# Antibody Fv variants against a NifU C-terminal domain protein

The target was the NIF system FeS cluster assembly NifU C-terminal domain-containing protein.

Target sequence: MLSPQEVNKSLDDIRPYIEADGGYLEFVEIDYNLDENIRMYYGVREKEEAAVVKVRLHGACSTCVMSAQTLKMGIERHLTTHFPEIVGVIQVE

Starting Fv, numbered sequentially along each chain: VH: QVQLVQSGSEVKKPGASVKVSCKASGYTSTKYIDSWVRQAPGQGLEWMGWIIESLGVSKYGNNLQGRVTVTTDTSTATAYMEVRSLTSDDTAVYYCARLDVDEGEQYRLVWGQGTLVTVSS VL: DVVMTQSPLSLPVTLGQPASISCRSSQSLVDPKVDGTVNWFQQRPGQSPRRLIYKNSNRASGVPDRFSGSGSGTTFTLKISRVEAEDVGIYYCMQTFDLTRTFGQGTKVEIK

Folding the sequences together gives this model.
């Protein structure tokens, strides 16, 4: 299982892009307890170990959902590329 | 330090497209955000878009109506900005800018020298 | 889009005197986790823009300490403590709170 330290170290590679102009990326948790809807959405097979990473975005127009979605997609691409067991990123409120 | 050198001025007819290049040199940083800004004669600055190539994300100004595309060629350290369906309102000096976001770089922002694009009817 | 409104648009100044430029945003730019999202730029005649201030109040490298930025919420200020001849040009604020960056209209500073 991945540690928060491993995930945060990987996120540190992208934090400068978010934080340079006054944004902030908060790591919340790694969630291995995926419900059936999430497992179906990401195509996770039965008994396959999979996780989502929960994050919170600040300052990059936290009130402008479409702008935050652009950054969330970039974070998701980054983490899923580096950690095969991470299937997605969820932005939490 | 990073230097950005842009392609030369261009004269275009309405309806054509233009592609302006921006070549980075003299730099070792691997993390940066590229932006494009234009300035019509006698007018203020207008932000056009940014790209974070390493994350595969970009955002363009809403007023550009999807006519602008920014791409990069990492093998030549060159970014390209294309404006399609030109009108006389697109006559401007176009600037590229690179924000260095590496730790220890203090978020240095470097500008290209500008490229005049003239759209004459 | 976040609208940034500068005042004044024209600012004649006397050498050696202070100058102040204001920028007002159409919405609050405050987030408790974020240090600031307003930049200030200088464009001297015939030159590319140059960043003076980032994250509301941080002076960019190589910028003289006579330049300072302040503000929060909806009102932001660039101050020049003692104007020099080389400070002639147009000054712009820009917000980075939204991913669709926006500039103010510009303030032309000139020596009277």
């Amino acid at each position: 299982m991945l540690s928060p330290q491993e995930v945060n170290k990987s996120l540190d590679d992208i934090r400068p892009y978010i934080e340079a102009d006054g944004g902030y990326l908060e790591f919340v948790e790694i969630d291995y307890n995926l419900d059936e809807n999430i497992r179906m959405y990401y195509g996770v097979r039965e008994k396959e170990e999979a996780a989502v990473v929960k994050v919170r975005l600040h300052g990059a127009c936290s009130t402008c959902v479409m702008s935050a979605q652009t950054l969330k997609m970039g974070i998701e691409r980054h983490l899923t590329t580096h950690f095969p067991e991470i299937v997605g990123v969820i932005q939490v409120e | 330090q990073v230097q950005l050198v842009q392609s030369g001025s261009e004269v275009k007819k309405p309806g054509a497209s233009v592609k302006v290049s921006c070549k980075a040199s003299g730099y070792t940083s691997t993390k940066y955000i590229d932006s494009w800004v234009r300035q019509a004669p006698g007018q203020g600055l207008e932000w056009m878009g940014w790209i974070i190539e390493s994350l595969g994300v970009s955002k363009y100004g809403n007023n550009l109506q999807g006519r602008v595309t920014v791409t990069t060629d990492t093998s030549t350290a060159t970014a390209y900005m294309e404006v399609r369906s030109l009108t006389s309102d697109d006559t401007a000096v176009y600037y590229c800018a690179r924000l260095d976001v590496d730790e220890g770089e203090q978020y240095r922002l470097v500008w290209g020298q500008g490229t005049l694009v003239t759209v004459s009817s | 889009d976040v609208v940034m409104t500068q005042s004044p648009l024209s600012l004649p100044v006397t050498l050696g005197q202070p100058a102040s430029i204001s920028c007002r945003s159409s919405q609050s730019l405050v987030d408790p986790k974020v240090d600031g999202t307003v930049n200030w730029f200088q464009q001297r005649p015939g030159q590319s823009p140059r960043r003076l201030i980032y994250k509301n109040s941080n002076r960019a490298s190589g910028v003289p300490d006579r330049f300072s930025g302040s503000g929060s919420g909806t009102t932001f200020t660039l101050k020049i403590s003692r104007v020099e001849a080389e400070d002639v040009g147009i000054y712009y604020c820009m917000q980075t709170f939204d991913l669709t960056r926006t500039f103010g209209q510009g303030t032309k500073v000139e020596i009277k």

All structures and binding effects were computed, and none was tested experimentally.

## Loops around target Y17, D21 and C61

With heavy K31N, Y32G and L55I and light F97S, predicted binding got worse. Heavy K31 had formed a salt bridge with target D13, heavy L55 had rested against target I14 and Y17, and light F97 had covered target G59 and C61. Losing charge and aromatic surface may have mattered, but the variant gave no reliable pose to inspect.

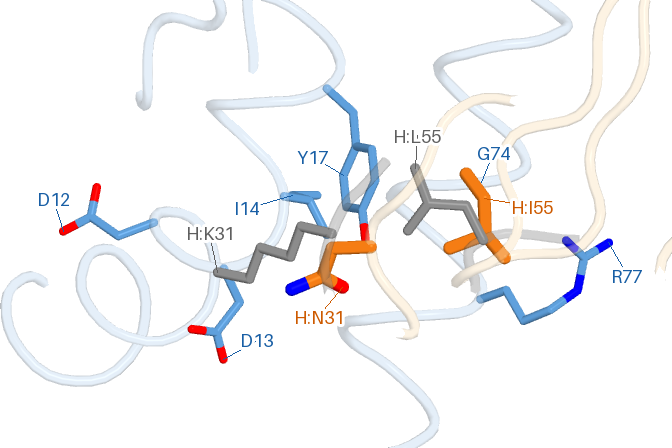
Heavy L55I and K31N overlaid on the earlier pose near target D13, I14 and Y17, with old side chains gray, new ones orange and target residues blue. In every panel, a dashed line is a polar contact in that particular model; only those that persist from model to model count as bonds in the text.

For heavy Y32F with light R101L, predicted affinity was compromised. Light R101 had paired with target D21, a salt bridge that leucine cannot make. This was a plausible cause, although the change was not isolated and the pose was uncertain. The starting design was retained.

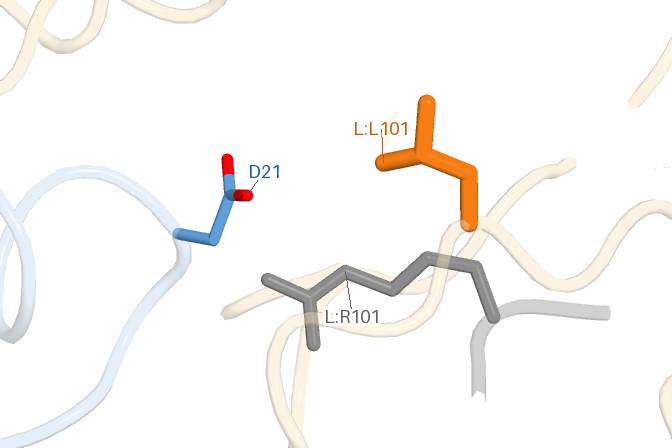
Light R101L overlaid on the earlier pose beside target D21.

Following heavy Y32W and light F97W, the complex showed improved predicted binding. Heavy W32 only grazed target Y17, as tyrosine had. Light W97 still lay against target C61 but lost the backbone hydrogen bond to it and the contact with target G59. The salt bridge from heavy K31 to target D13 also disappeared, so the contacts did not explain the gain. This variant became the best design so far.

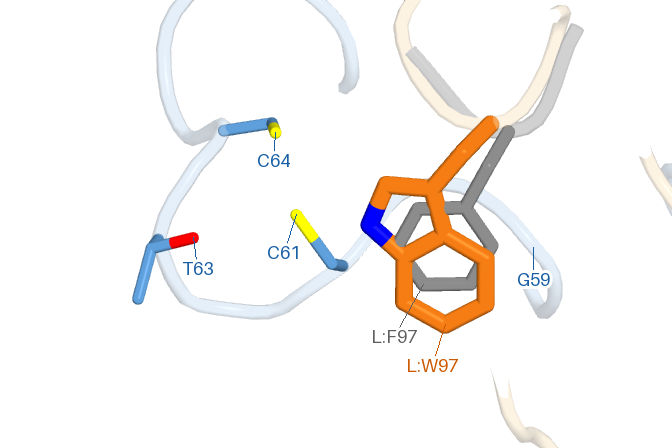
Light F97W near target G59, C61 and C64.

Heavy L99W with the reversion light W97F was judged a large predicted loss. Heavy L99 had only brushed target A20 and D21, while light W97 had contacted target C61. Tryptophan may have been too bulky at heavy 99, but no dependable pose emerged, and the reversion could also have contributed.

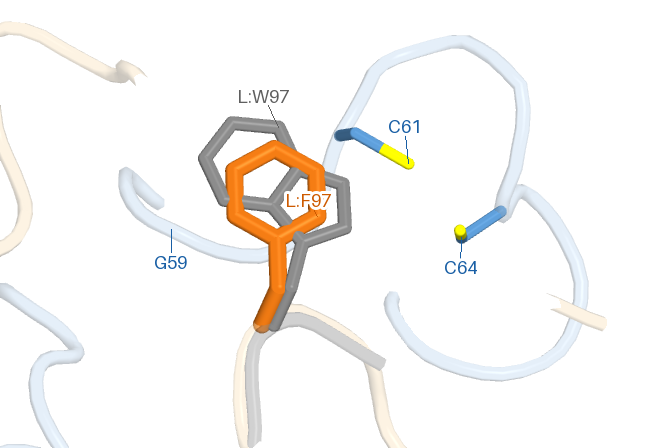
Light W97F overlaid on the earlier pose near target G59, C61 and C64.

The variant combining heavy K31R and Y107G with light G36P and T96K was predicted to be strongly affinity-reducing. Heavy Y107 had covered target A20, and light T96 had hydrogen-bonded to the backbone of target D21. Removing the ring and introducing a long lysine could have disrupted this patch, although the new arrangement was unresolved.

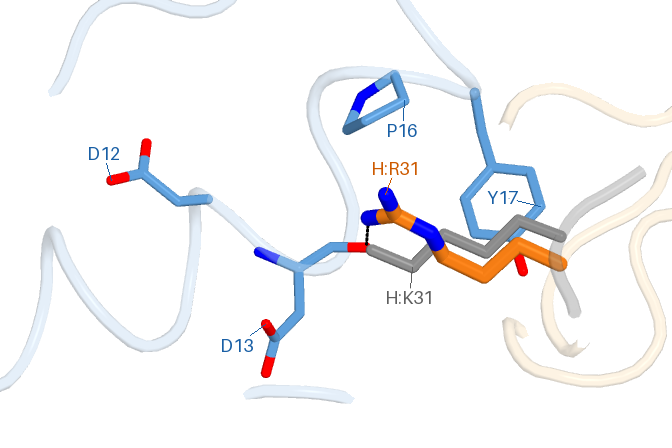
Heavy K31R near target D12, D13 and Y17.

## CDR-L1 and CDR-H2 surfaces

When it came to heavy S58T with light K33L, V34S and T100A, modelled binding got much worse. Light K33 had lain along target Y24 and H58, and light V34 against target G22 and H58. Shorter replacements may have covered this surface poorly, but the complex could not be placed with confidence.

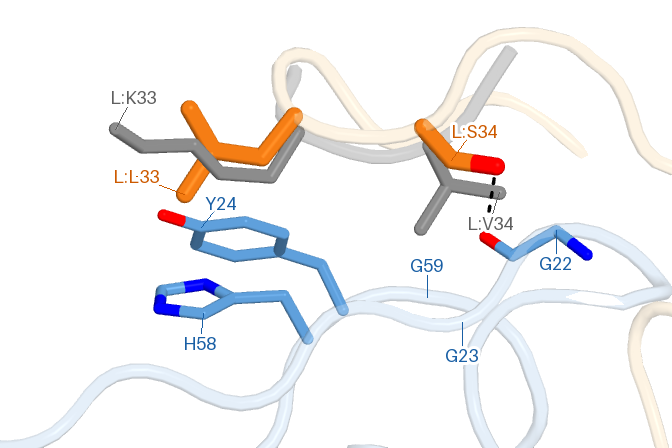
Light K33L and V34S near target G22, Y24 and H58.

For heavy S58T alone, predicted affinity was essentially unaltered. Serine and threonine both made only marginal contact with target T70, and a new backbone hydrogen bond between light W97 and target A60 brought no evident benefit. The change was not kept, but its neutrality suggested that the preceding loss involved the light-chain changes.

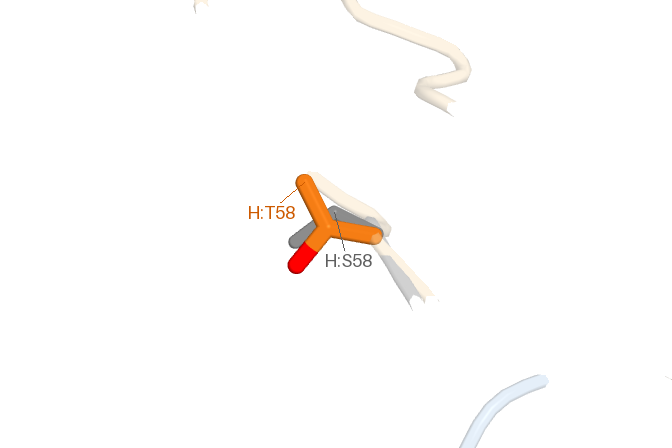
Heavy S58T, with no target residue close enough to be drawn.

Following heavy V101N with light K33R, L99M and T100I, the complex showed severely impaired predicted binding. Heavy V101 had sat against target P16, Y17 and A20, a largely nonpolar patch likely to suit valine better than a polar amide. Light L99 had contacted target S67, T70 and L71. Without a trustworthy pose or separate variants, the loss could not be assigned.

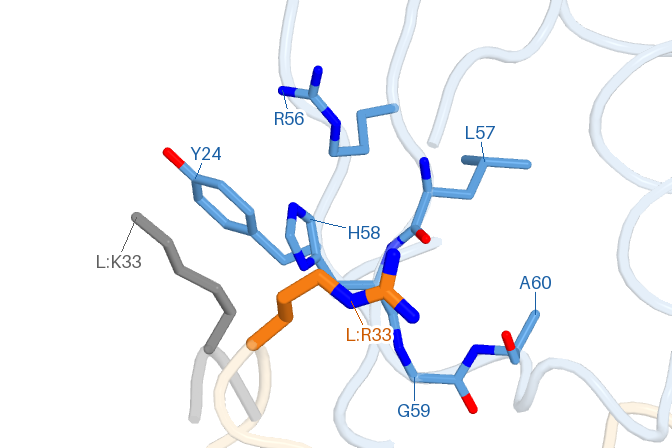
Light K33R overlaid on the earlier pose near target Y24, R56 and H58.

The computed verdict on heavy I52V with L55K was a large loss. Both original residues had pressed against target Y17, and heavy L55 also against target I14. Trimming one and charging the other probably weakened a hydrophobic cluster, though the variant's own contacts remained uncertain.

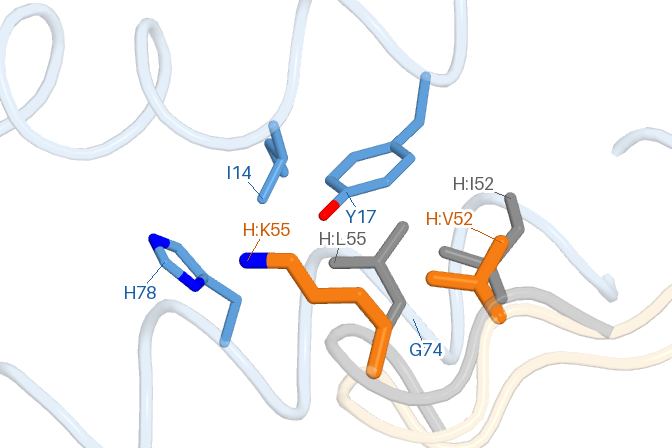
Heavy L55K and I52V overlaid on the earlier pose near target I14 and Y17.

Heavy K31Y with W50S was a strongly affinity-reducing pair in the predictions. Heavy K31 had hydrogen-bonded to the backbone of target D13 and touched target Y17, whereas heavy W50 had scarcely reached target T70. No reliable pose was obtained. Lysine may have suited the acidic helix better, or tryptophan may have supported the neighboring loops.

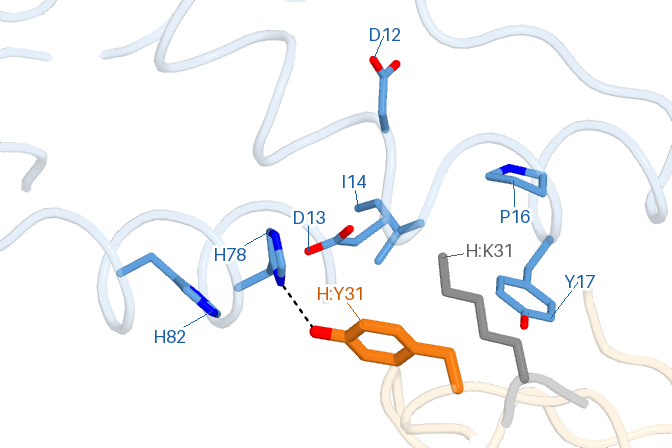
Heavy K31Y near target D12, D13 and Y17.

## The target T70 helix and the interface periphery

With heavy K59T, predicted binding stayed about where it was. Lysine had skimmed target M66, S67 and T70, and threonine skimmed only the last. Light W97 gained a backbone hydrogen bond to target A60, while heavy G56 lost one to target R77. The best design so far still carried only heavy Y32W and light F97W.

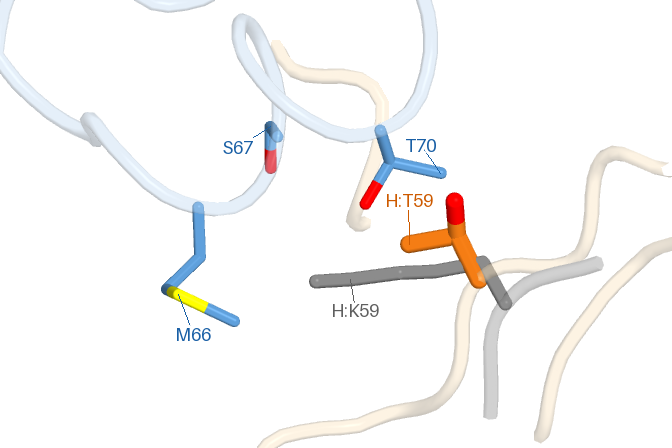
Heavy K59T near target M66, S67 and T70.

For heavy S54A, V57S, S58T and E103S together, predicted affinity was improved. Heavy A54 traded a hydrogen bond with target Y17 for packing. Heavy S57 settled against target T70 and hydrogen-bonded to its backbone, where valine had made only glancing contact. The backbone of heavy T58 also bonded to target T70, while heavy 103 had no stable contact before or after.

Nearby, heavy W50 met target T70, heavy L55 met target G74, and heavy K59 bonded to the backbone of target S67, although light L99 lost its packing against target S67 and T70. Smaller side chains may have let CDR-H2 fit this helix more closely, but no single change could be credited. All four were carried forward.

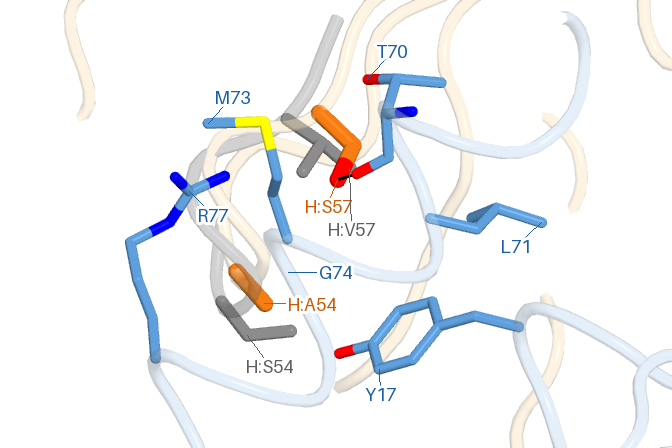
Heavy V57S and S54A near target Y17, T70 and G74.

Following heavy K31R and L55K with light G36A and T37V, the complex showed greatly impaired modelled binding. The antibody adopted a different pose. Heavy R31 left target D13 and Y17 for a salt bridge with target E76, close to the like charge of target K72. Heavy K55 bonded to the backbone of target Y41, and light V37 lacked threonine's contact with target G22. Both variants containing heavy L55K had thus fared badly, consistent with a nonpolar preference, although neither isolated it.

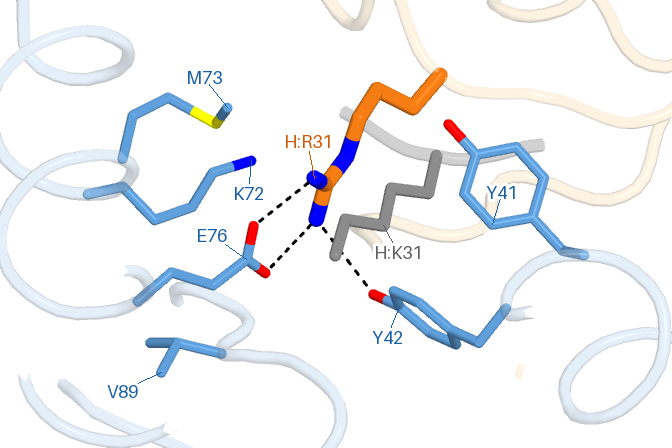
Heavy K31R near target Y41, K72 and E76, with the old binder overlaid on the new pose.

Heavy D102S was judged a predicted gain. Neither side chain contacted the target steadily, so direct contacts offered no explanation. Removing a negative charge may have eased repulsion from the acidic target surface or altered the shape of CDR-H3. The change joined the best design so far.

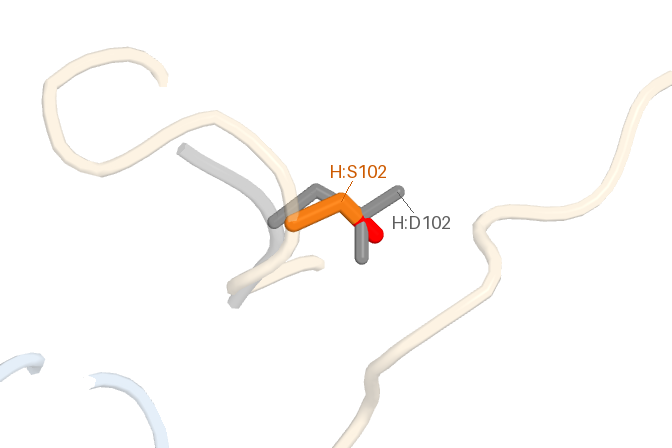
Heavy D102S, with no target residue near enough to be shown.

The variant with heavy W32Y and S57V and light W97F and D98H was predicted to reduce affinity sharply. Heavy V57 still touched target T70, but the hydrogen bonds from heavy 57 and 58 to that residue vanished, as did heavy W50's packing against target T70 and L71. Light H98 lost aspartate's hydrogen bond to target S67, while light F97 kept the contact with target G59. New contacts with target S67, from heavy K59 and light L99, apparently did not compensate.

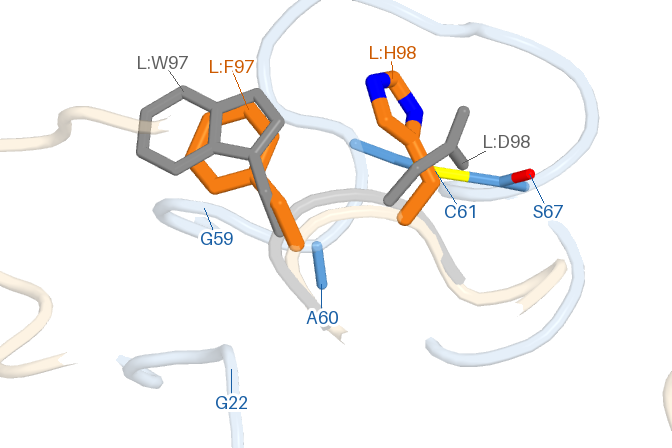
Light W97F and D98H near target G59, C61 and S67.

With heavy W32Y alone, predicted binding got much worse. Both rings only grazed target Y17, but heavy K59 lost its hydrogen bond to the backbone of target S67. Tryptophan may therefore have acted indirectly, by positioning the heavy-chain loops. This reversion could also have accounted for much of the preceding loss, and it was not kept.

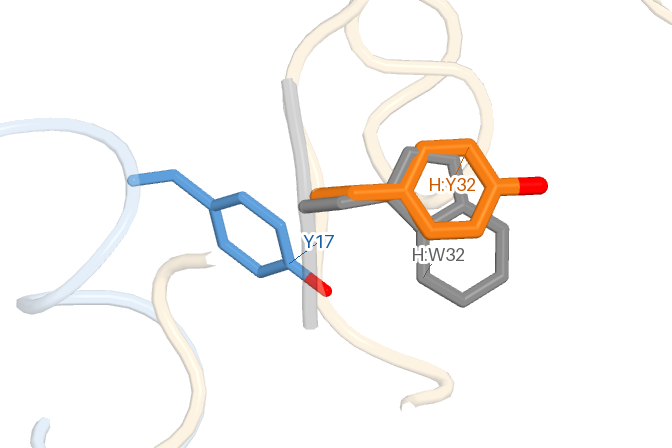
Heavy W32Y beside target Y17.

## The interface as a whole

The best design overall carried heavy Y32W, S54A, V57S, S58T, D102S and E103S with light F97W. Its predicted binding was far better than that of the starting design, and its interface was modelled with moderate confidence.

Final Fv: VH: QVQLVQSGSEVKKPGASVKVSCKASGYTSTKWIDSWVRQAPGQGLEWMGWIIEALGSTKYGNNLQGRVTVTTDTSTATAYMEVRSLTSDDTAVYYCARLDVSSGEQYRLVWGQGTLVTVSS VL: DVVMTQSPLSLPVTLGQPASISCRSSQSLVDPKVDGTVNWFQQRPGQSPRRLIYKNSNRASGVPDRFSGSGSGTTFTLKISRVEAEDVGIYYCMQTWDLTRTFGQGTKVEIK

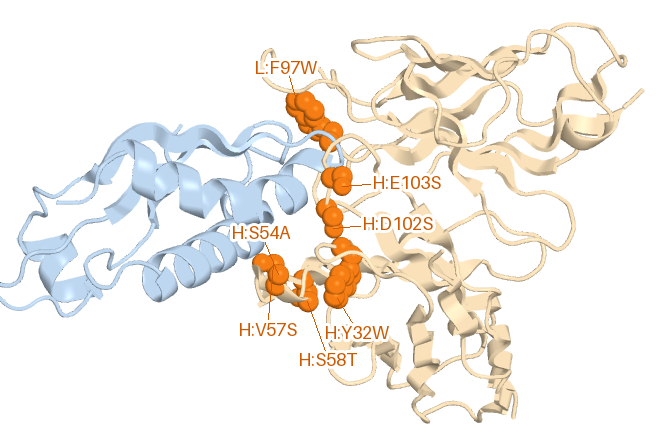
The final complex, with the target pale blue, the binder pale orange and side chains that differ from the start as orange spheres.

The predictions favored nonpolar side chains at heavy 33, 52, 55 and 101 around target Y17, with lysine at heavy 31 beside target D13. They also favored small residues at heavy 54, 57 and 58 as a group, with the latter two hydrogen-bonding to target T70. On the light chain, the favored design paired R51 and R101 with target D21, laid K33 and V34 against target H58, and bonded D98 to target S67.

Only the preferences for tryptophan over tyrosine at heavy 32 and serine over aspartate at heavy 102 were isolated by single changes, and neither position made substantial target contact. On the weaker evidence of combined changes, the predictions disfavored charge at heavy 55, a polar amide at heavy 101, extra bulk at heavy 99, and replacement of heavy K31, light K33 or light R101.